# Nanobody substitutions against a Meloidogyne serum response factor homolog

Target, the serum response factor homolog of the Meloidogyne incognita group (possibly a single domain): GAGSSNCILLPNGKKTKGRVKIKMEYIGNKLRRYTTFSKRKTGIMKKANELSTLTGTQVLLLVASETGHVYAFATSKLKPMILSEPGKQLIQNCLNATEVFPLFPF

Starting nanobody, numbered sequentially along the chain: QVQLQESGGGLVQAGGSLRLSCAASAAISSLLVVGWYRQAPGKERAAAAAALGGVVIYAADSVKGRFTISRDNAKNTVYLQMNSLKPEDTAVYYCAAFWITLDGRFYWGQGTQVTVSS

This is the structural model for those sequences.
């Protein structure tokens, strides 16, 4: 509420620390979608690095933007999946395919 | 250090089927990725189908629904089942494989010729 000496009133409460729970659906507004992508991508990349560093595990994380840019984090044994020609070709072919196959049976 | 040997190619009539084999000198239980690539005359080699952890993750539009990948761990062999073959499937087919537990590179077979006559 507004009306206290600490009355930094945020519109609908959305400015406090960016902790407003977002609805899990496709974001229609292009600018909001890009901003969300950038922030979420940075966070998941950080978590991938932390996981691999703290536990010594091999991690490959690929994030493809809607504009076709591919961002990757890969630990040493998995880097050839993204650096070698067959790996790069496979990634590009998967991204260009007209049918999506399930990757994880859960 | 790992050898891959393809077999099962040959001449087949359009509409027919072939099963290609890719025998590995290392245990395939730790195989992360296998891809079947093909090179038609005068064309660049391109992926036809690939699997990650035994699940098909890619099939080219031209082979979708017709090619499947399977494996037999006891024989250390990966298979490409090719059904409803068309003359445009004529190519040298290569298996390429990546093991997470080895030296971190793709290994290639020598290729097997598949010729589909009309």
């Amino acid at each position: 509420g507004a009306g206290s000496s600490n009355c930094i009133l945020l519109p609908n409460g959305k400015k406090t620390k960016g902790r407003v729970k977002i609805k899990m659906e496709y974001i229609g507004n292009k600018l909001r979608r890009y901003t969300t992508f950038s922030k979420r991508k940075t966070g998941i990349m950080k978590k991938a690095n932390e996981l691999s560093t703290l536990t010594g595990t091999q991690v490959l994380l690929l994030v493809a933007s809607e504009t076709g840019h591919v961002y990757a984090f890969a630990t040493s044994k998995l880097k050839p999946m993204i650096l070698s020609e067959p790996g790069k070709q496979l990634i590009q072919n998967c991204l260009n395919a007209t049918e999506v196959f399930p990757l994880f049976p859960f | 250090q790992v050898q891959l040997q393809e077999s099962g190619g040959g001449l087949v009539q359009a509409g027919g089927s072939l099963r290609l084999s890719c025998a590995a000198s290392a245990a395939i239980s730790s195989l992360l990725v296998v891809g079947w690539y093909r090179q038609a005359p005068g064309k660049e080699r391109a992926a036809a189908a690939a699997a990650l952890g035994g699940v098909v993750i890619y099939a080219a539009d031209s082979v979708k629904g017709r090619f499947t990948i399977s494996r037999d761990n006891a024989k250390n062999t990966v298979y490409l089942q090719m059904n409803s073959l068309k003359p445009e499937d004529t190519a040298v087919y290569y298996c390429a494989a990546f093991w997470i537990t080895l030296d971190g590179r793709f290994y290639w077979g020598q290729g097997t010729q598949v010729t589909v006559s009309s």

All structures and changes in binding were predicted by computation, and none was checked by experiment.

## Round 1: p.Val55Asn, p.Ile57Met, p.Arg105Phe, p.Phe106His

The first two substitutions fell in the binder's CDR2 loop and the others in CDR3. The starting design had no reliable placement on the target, so the old residues had no assignable partners. The combination was disfavored by the calculation. It also lacked a dependable pose, leaving no contacts to explain the result.

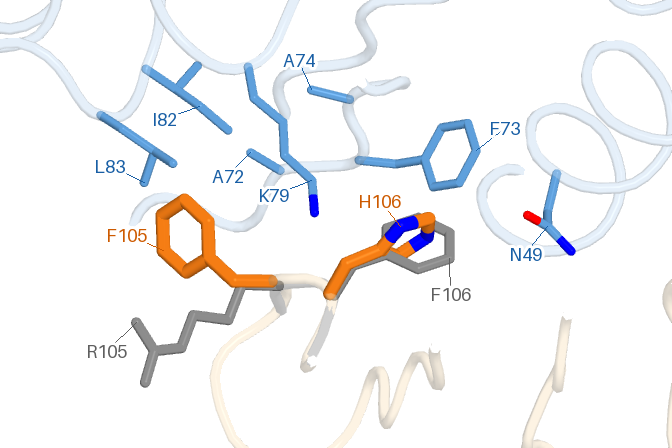
Substitutions p.Phe106His and p.Arg105Phe near target Phe73, Lys79 and Ile82, with the old binder laid onto the new pose (old side chains gray, new ones orange, target residues blue). These views use one predicted model apiece and draw its polar contacts as dashes; a bond that most other predictions lack is treated as absent in the text.

## Round 2: p.Leu32Val, p.Ala50Val, p.Val55Met, p.Ala59Ser

One substitution lay in CDR1 and three in CDR2, all at positions without established contacts. The variant was predicted to bind more weakly than the incumbent, still the starting design. Its placement remained uncertain, and no single change could be blamed.

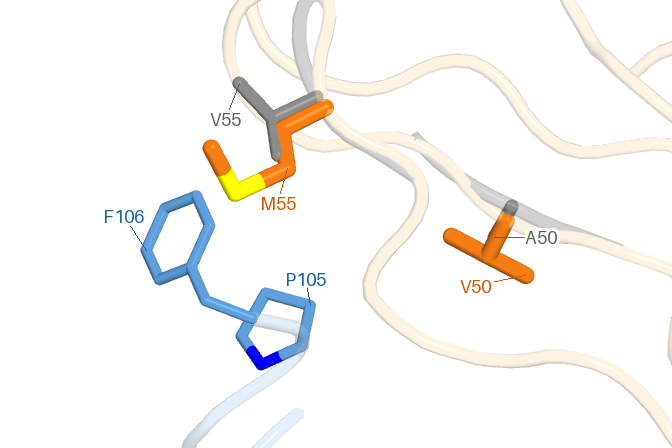
Substitutions p.Val55Met and p.Ala50Val near target Pro105 and Phe106, with the old binder laid onto the new pose.

## Round 3: p.Arg105Pro

Proline replaced a CDR3 arginine with no known partner. This underperformed in silico. The change removed a positive charge and restricted the backbone, but without a credible pose neither effect could be tied to the outcome.

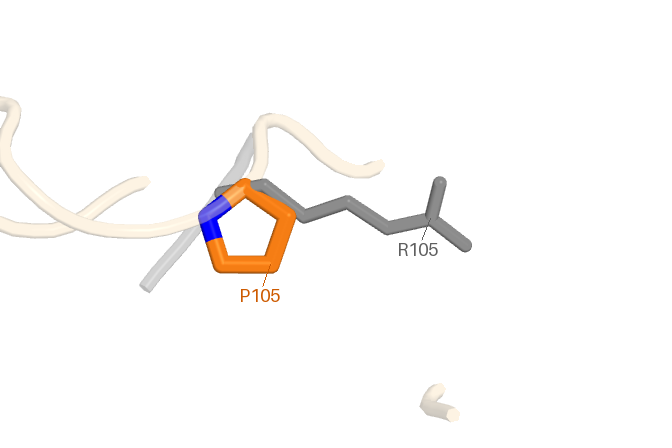
Substitution p.Arg105Pro, with the old binder laid onto the new pose and no target residue close enough to draw.

## Round 4: p.Tyr58Asp

The binder's Tyr58, in CDR2 and also without defined contacts, gave way to a small acidic residue. The exchange was predicted to be harmful. Losing an aromatic surface might have mattered, although neither design was placed well enough to tell.

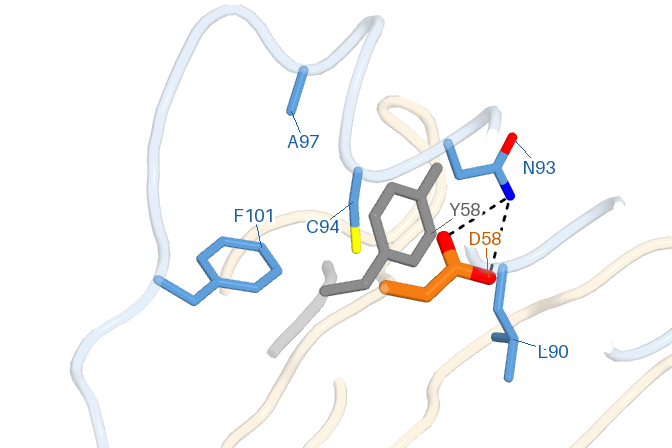
Substitution p.Tyr58Asp with target Leu90, Asn93, Cys94, Ala97 and Phe101.

## Round 5: p.Phe106Trp

The binder's Phe106, in CDR3 and with no settled partner, was enlarged to tryptophan. The calculation favored this substitution, and the variant became the incumbent.

A confident pose now emerged. Trp106 lay against Met81, Pro86 and Gly87 in the target's helical region and hydrogen-bonded to the Met81 backbone. Tryptophan offers a broader ring system than phenylalanine, along with an NH donor, and that combination probably anchored the loop.

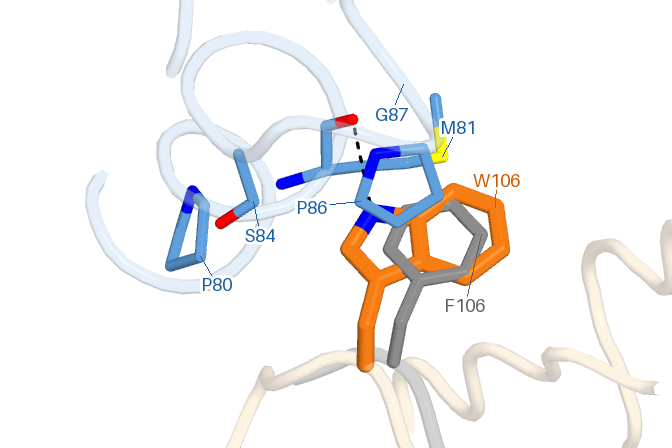
Substitution p.Phe106Trp with target Pro80, Met81, Ser84, Pro86 and Gly87.

## Round 6: p.Gly104Pro

Gly104 in CDR3 only grazed target Lys77 and Pro80. With proline there, the design was predicted to bind more tightly and took over as incumbent.

Pro104 rested against Lys77, while the binder's Ala59 lost contact with target Phe101. Proline may have both stiffened the loop in a useful shape and supplied a compact nonpolar surface for the lysine's hydrocarbon chain.

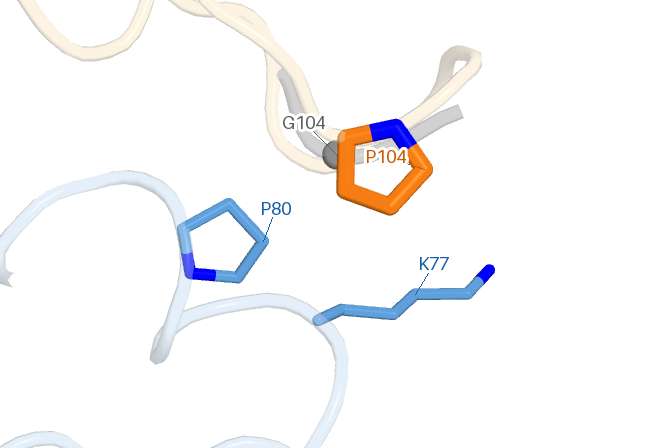
Substitution p.Gly104Pro with target Lys77 and Pro80.

## Round 7: p.Val33Trp, p.Ala50Leu, p.Ile57Leu, p.Trp106Ile

In CDR1, Val33 lightly touched target Met81 and Leu90. In CDR2, Ala50 sat against Leu90, and Ile57 brushed Leu90, Cys94 and Phe101. Trp106 held the site around Met81. Together the substitutions were strongly disfavored by the calculation.

The pose was no longer trustworthy. Isoleucine could supply neither tryptophan's flat surface nor its side-chain hydrogen bond, making position 106 a plausible cause, though the other changes may have contributed.

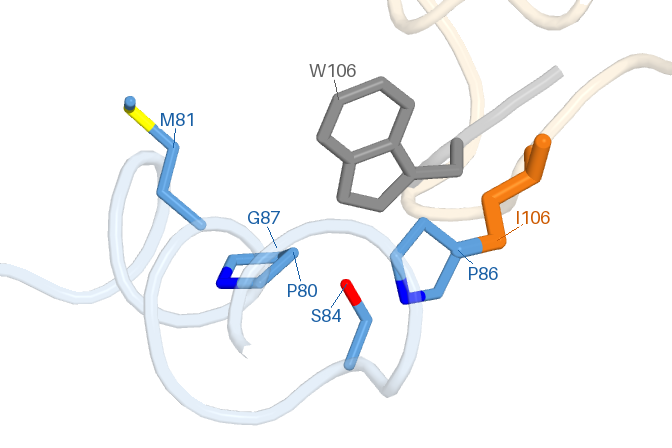
Substitution p.Trp106Ile with target Pro80, Met81, Pro86 and Gly87.

## Round 8: p.Ile100Leu

Ile100 in CDR3 contacted target Gln58 and Leu78. Its isomer leucine was predicted to be harmless but no better, so the incumbent stayed.

Leu100 met Lys77 and Leu78, and the binder's Val33 settled against target Met81. The site apparently accepted either branching pattern in a hydrophobic side chain of this size.

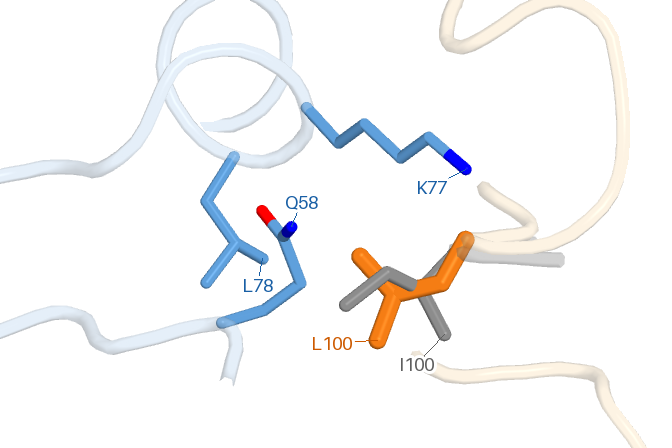
Substitution p.Ile100Leu with target Gln58, Lys77 and Leu78.

## Round 9: p.Ala50Trp, p.Trp99Phe, p.Ile100Leu, p.Leu102Glu

Ala50 touched target Leu90, and Ile100 touched Gln58 and Leu78. Trp99 and Leu102, both in CDR3, had no persistent partners. This variant outperformed the incumbent in silico, and all four substitutions were carried forward.

Trp50 spanned target Pro86 and Leu90 and hydrogen-bonded to Asn93, while the binder's Ile57 closed onto Leu90. Glu102 formed a salt bridge with Lys77, Leu100 lay against Lys77 and Leu78, and Phe99 made no steady contact. In exchange, framework Tyr37 lost its packing and hydrogen bond with target Pro86, and the backbone of framework Arg45 lost a hydrogen bond to Gln89.

Since p.Ile100Leu alone had been neutral, the larger ring at 50 and the new charge pair were plausible sources of the gain, but neither was tested separately.

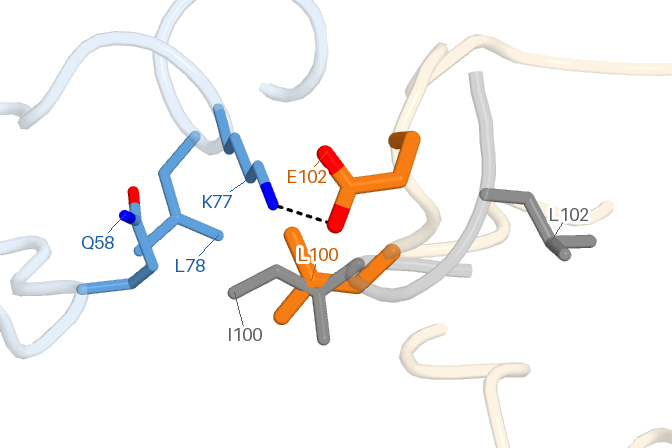
Substitutions p.Ile100Leu and p.Leu102Glu with target Gln58, Lys77 and Leu78.

## Round 10: p.Leu52Trp

Leu52 in CDR2 leaned on Phe104 in a target loop. Tryptophan left predicted binding about the same and was not retained. It kept the Phe104 contact and also reached Met81, so the position seemed to have room for bulk without rewarding it.

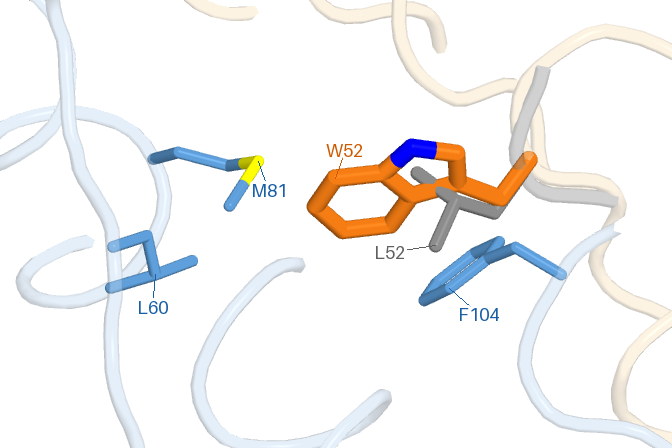
Substitution p.Leu52Trp with target Leu60, Met81 and Phe104.

## Round 11: p.Trp106Asn

Trp106 covered target Met81, Pro86 and Gly87 and bonded to the Met81 backbone. The asparagine variant was predicted to bind far more weakly, and it had no reliable pose.

Asparagine can donate a hydrogen bond but offers little nonpolar surface. Phenylalanine, with a ring but no donor, had also given no firm placement in the starting design. The site therefore seemed to need tryptophan's size, probably together with its donor.

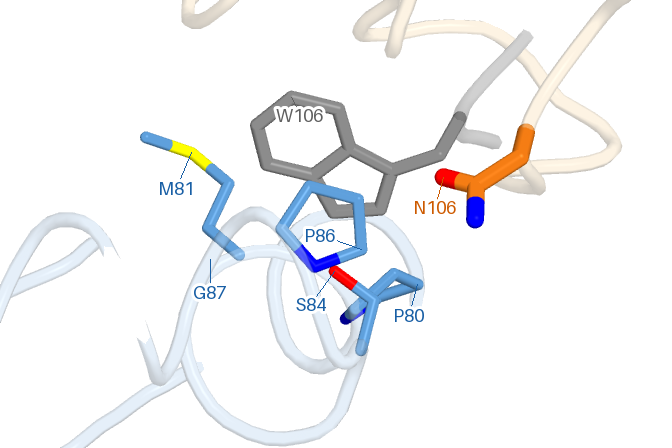
Substitution p.Trp106Asn with target Pro80, Met81, Pro86 and Gly87.

## Round 12: p.Gly53Pro, p.Val55Gly, p.Leu100Tyr, p.Thr101Ser

In CDR2, Gly53 had no steady partner and Val55 contacted target Phe104. In CDR3, Leu100 lay against Lys77 and Leu78, and Thr101 skimmed Lys77. The set underperformed in silico by a wide margin.

The pose shifted. Pro53 just reached target Pro105 and Phe106, Gly55 lost Phe104, Tyr100 met Gln58 and Lys77 but not Leu78, and Ser101 still skimmed Lys77. The binder's Trp50 lost Pro86 and its bond to Asn93, and Ile57 lost Leu90. New hydrogen bonds from binder Tyr37 and Tyr58 to the backbones of target Pro86 and Asn93, respectively, apparently did not repay the lost packing. No individual substitution could be singled out.

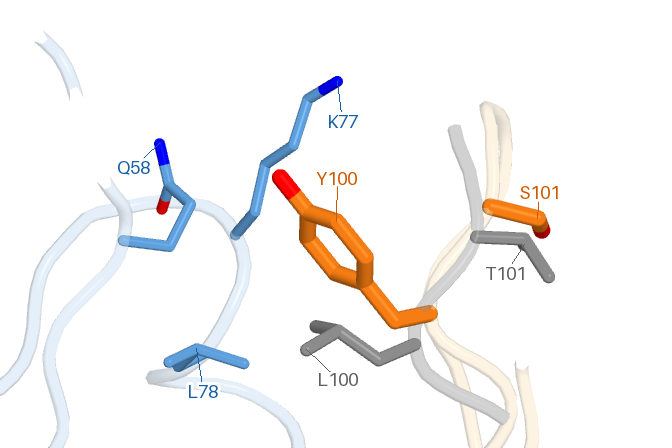
Substitutions p.Leu100Tyr and p.Thr101Ser with target Gln58, Lys77 and Leu78.

## Round 13: p.Phe98Asp

Phe98 in CDR3 pressed against target Pro80 and Met81. Aspartate was predicted to be very harmful, and the binder's placement became uncertain. A short, charged side chain was probably unable to cover this nonpolar patch and costly to bury there.

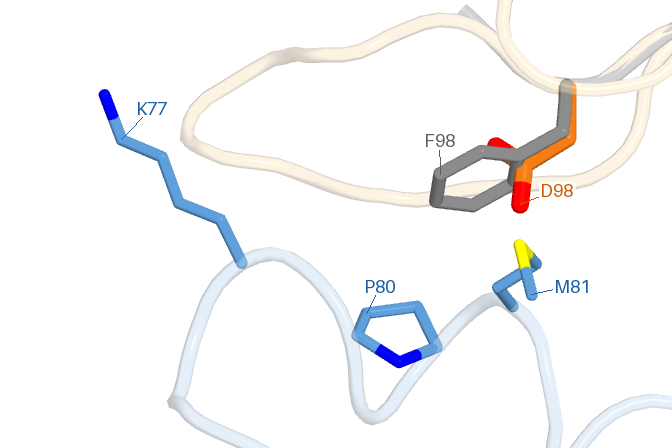
Substitution p.Phe98Asp with target Lys77, Pro80 and Met81, the variant laid onto the earlier design's pose.

## Round 14: p.Val56Leu

Val56 in CDR2 made only glancing contact with target Phe101. The calculation was indifferent to leucine, and the incumbent stood. Leu56 touched Phe101 just as lightly, suggesting a peripheral position where an extra carbon added little.

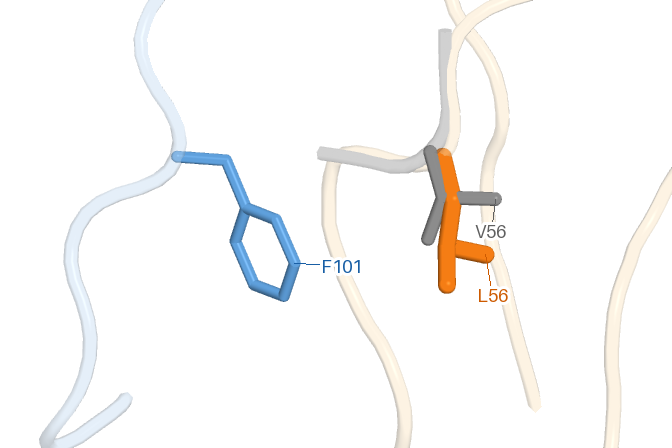
Substitution p.Val56Leu with target Phe101.

## Round 15: p.Pro104Leu

The binder's Pro104 rested against target Lys77. Replacing it with leucine was heavily disfavored by the calculation, and no dependable pose remained.

Even glycine had supported a pose here, so lost rigidity was unlikely to be the whole explanation. Leucine may also have been too bulky for a spot that suited proline's compact ring.

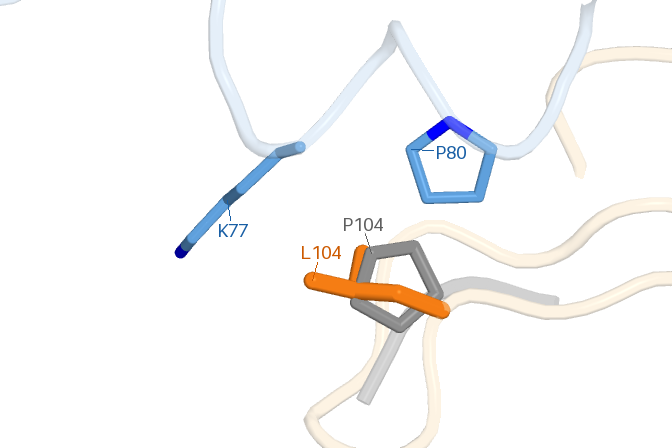
Substitution p.Pro104Leu with target Lys77 and Pro80.

## Round 16: p.Phe98Leu

Leucine took the place of the aromatic ring that covered target Pro80 and Met81. This design was predicted to bind much more weakly.

Leu98 still touched both residues, but the hydrogen bond from the binder's Trp106 moved from the Met81 backbone to that of Pro80, and Trp50 lost its bond to Asn93. The phenyl ring may have helped hold both tryptophans in position, which hydrophobicity alone could not do.

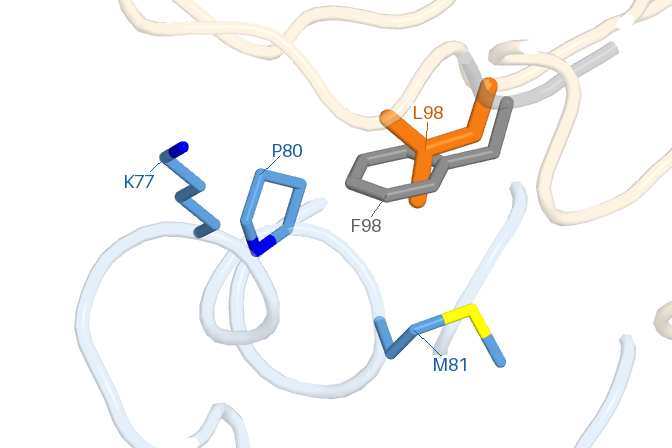
Substitution p.Phe98Leu with target Lys77, Pro80 and Met81.

## Round 17: p.Phe98Val

Phe98, the partner of target Pro80 and Met81, was exchanged for the β-branched valine. The variant severely underperformed in silico and could not be placed with confidence. Taken with aspartate and leucine, this suggested that the patch needed the reach and flat face of phenylalanine.

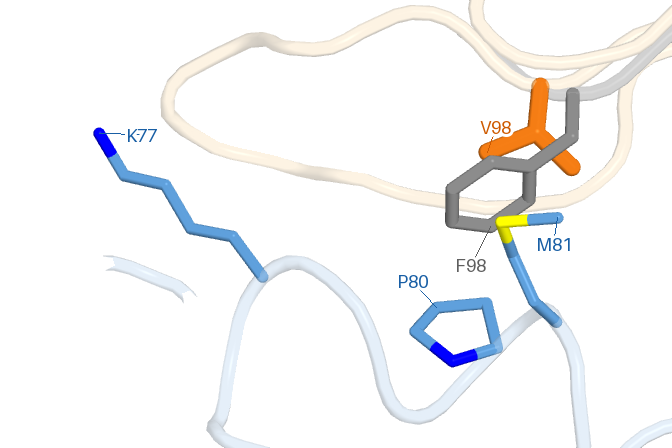
Substitution p.Phe98Val with target Lys77, Pro80 and Met81.

## Round 18: p.Arg105Gly

Arg105 in CDR3 had no lasting contact with the target. Removing its side chain was predicted to be harmless, though without benefit, and arginine was kept.

Gly105 had no partner either, so the side chain seemed dispensable. The earlier penalty for proline here may have reflected backbone restriction, but it arose in a design with no reliable pose.

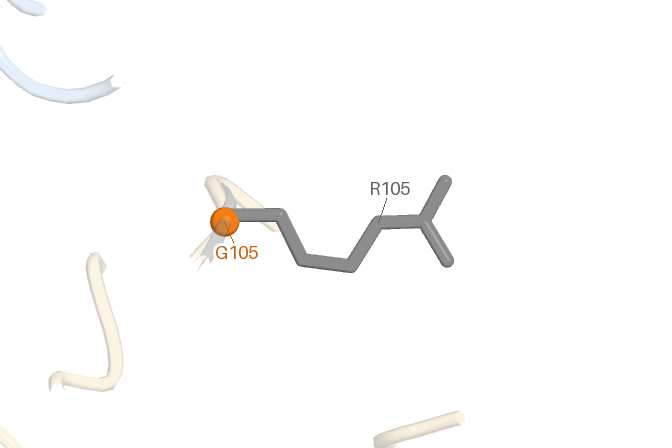
Substitution p.Arg105Gly, with no target residue close enough to draw.

## Round 19: p.Thr101Ala

Thr101 in CDR3 lay at the fringe of target Lys77. Alanine was neither favored nor disfavored by the calculation, and the incumbent remained.

Ala101 kept the faint contact, but the neighboring Glu102 lost its salt bridge to Lys77. The unchanged outcome suggested that this charge pair contributed little.

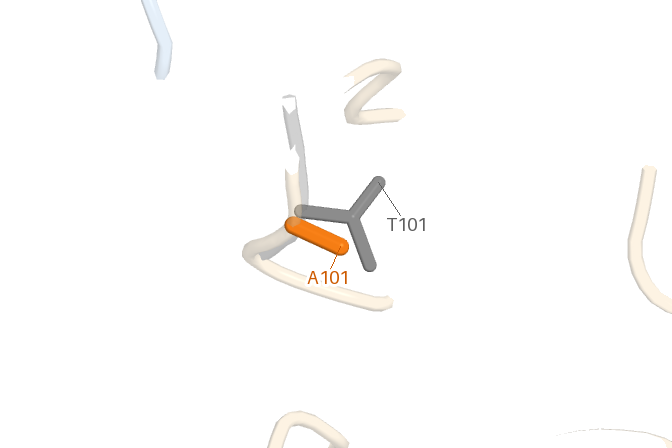
Substitution p.Thr101Ala, with no target residue close enough to draw.

## The final design and the target's preferences

The best design came from round 9 and carried p.Ala50Trp, p.Trp99Phe, p.Ile100Leu, p.Leu102Glu, p.Gly104Pro and p.Phe106Trp. It had a confident modelled interface and was predicted to bind far more tightly than the starting nanobody.

Final sequence: QVQLQESGGGLVQAGGSLRLSCAASAAISSLLVVGWYRQAPGKERAAAAWALGGVVIYAADSVKGRFTISRDNAKNTVYLQMNSLKPEDTAVYYCAAFFLTEDPRWYWGQGTQVTVSS

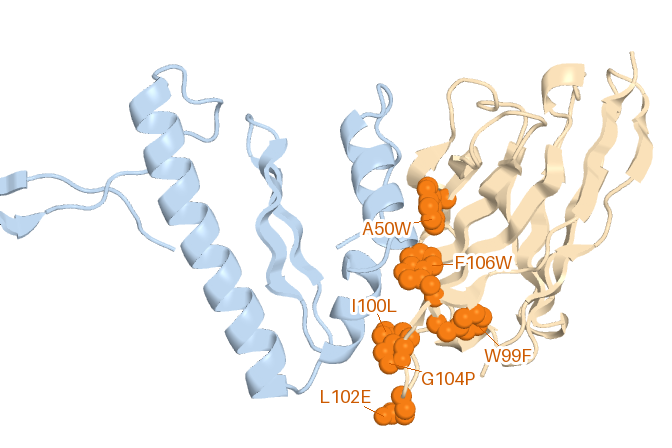
The final complex, with the target pale blue, the binder pale orange and side chains that differ from the start as orange spheres.

The predictions favored covering the target's largely nonpolar helical surface, from Lys77 to Cys94, with rings. The best-supported choices were tryptophan at binder position 106, against Met81, Pro86 and Gly87; phenylalanine at 98, against Pro80 and Met81; and proline at 104, against Lys77. Leucine or isoleucine at 100 suited Leu78. Trp50, spanning Pro86 and Leu90 and bonding to Asn93, was favored only as part of a group, as was Glu102, whose salt bridge appeared optional.

Around this core, binder Leu32 and Val33 met target Met81, Leu52 and Val55 met Phe104, Ile57 met Leu90, and Tyr58 lay along Asn93, Cys94 and Ala97. From the framework, Trp108 touched target Pro86 and Lys64 formed a salt bridge with Glu99. Binder positions 52, 56, 101 and 105 each tolerated a substitution without gain.

The calculations argued against smaller side chains at 98 and 106, whether polar or aliphatic, against leucine's bulk at 104, and against combinations that pulled Trp50 and Ile57 from their helical partners.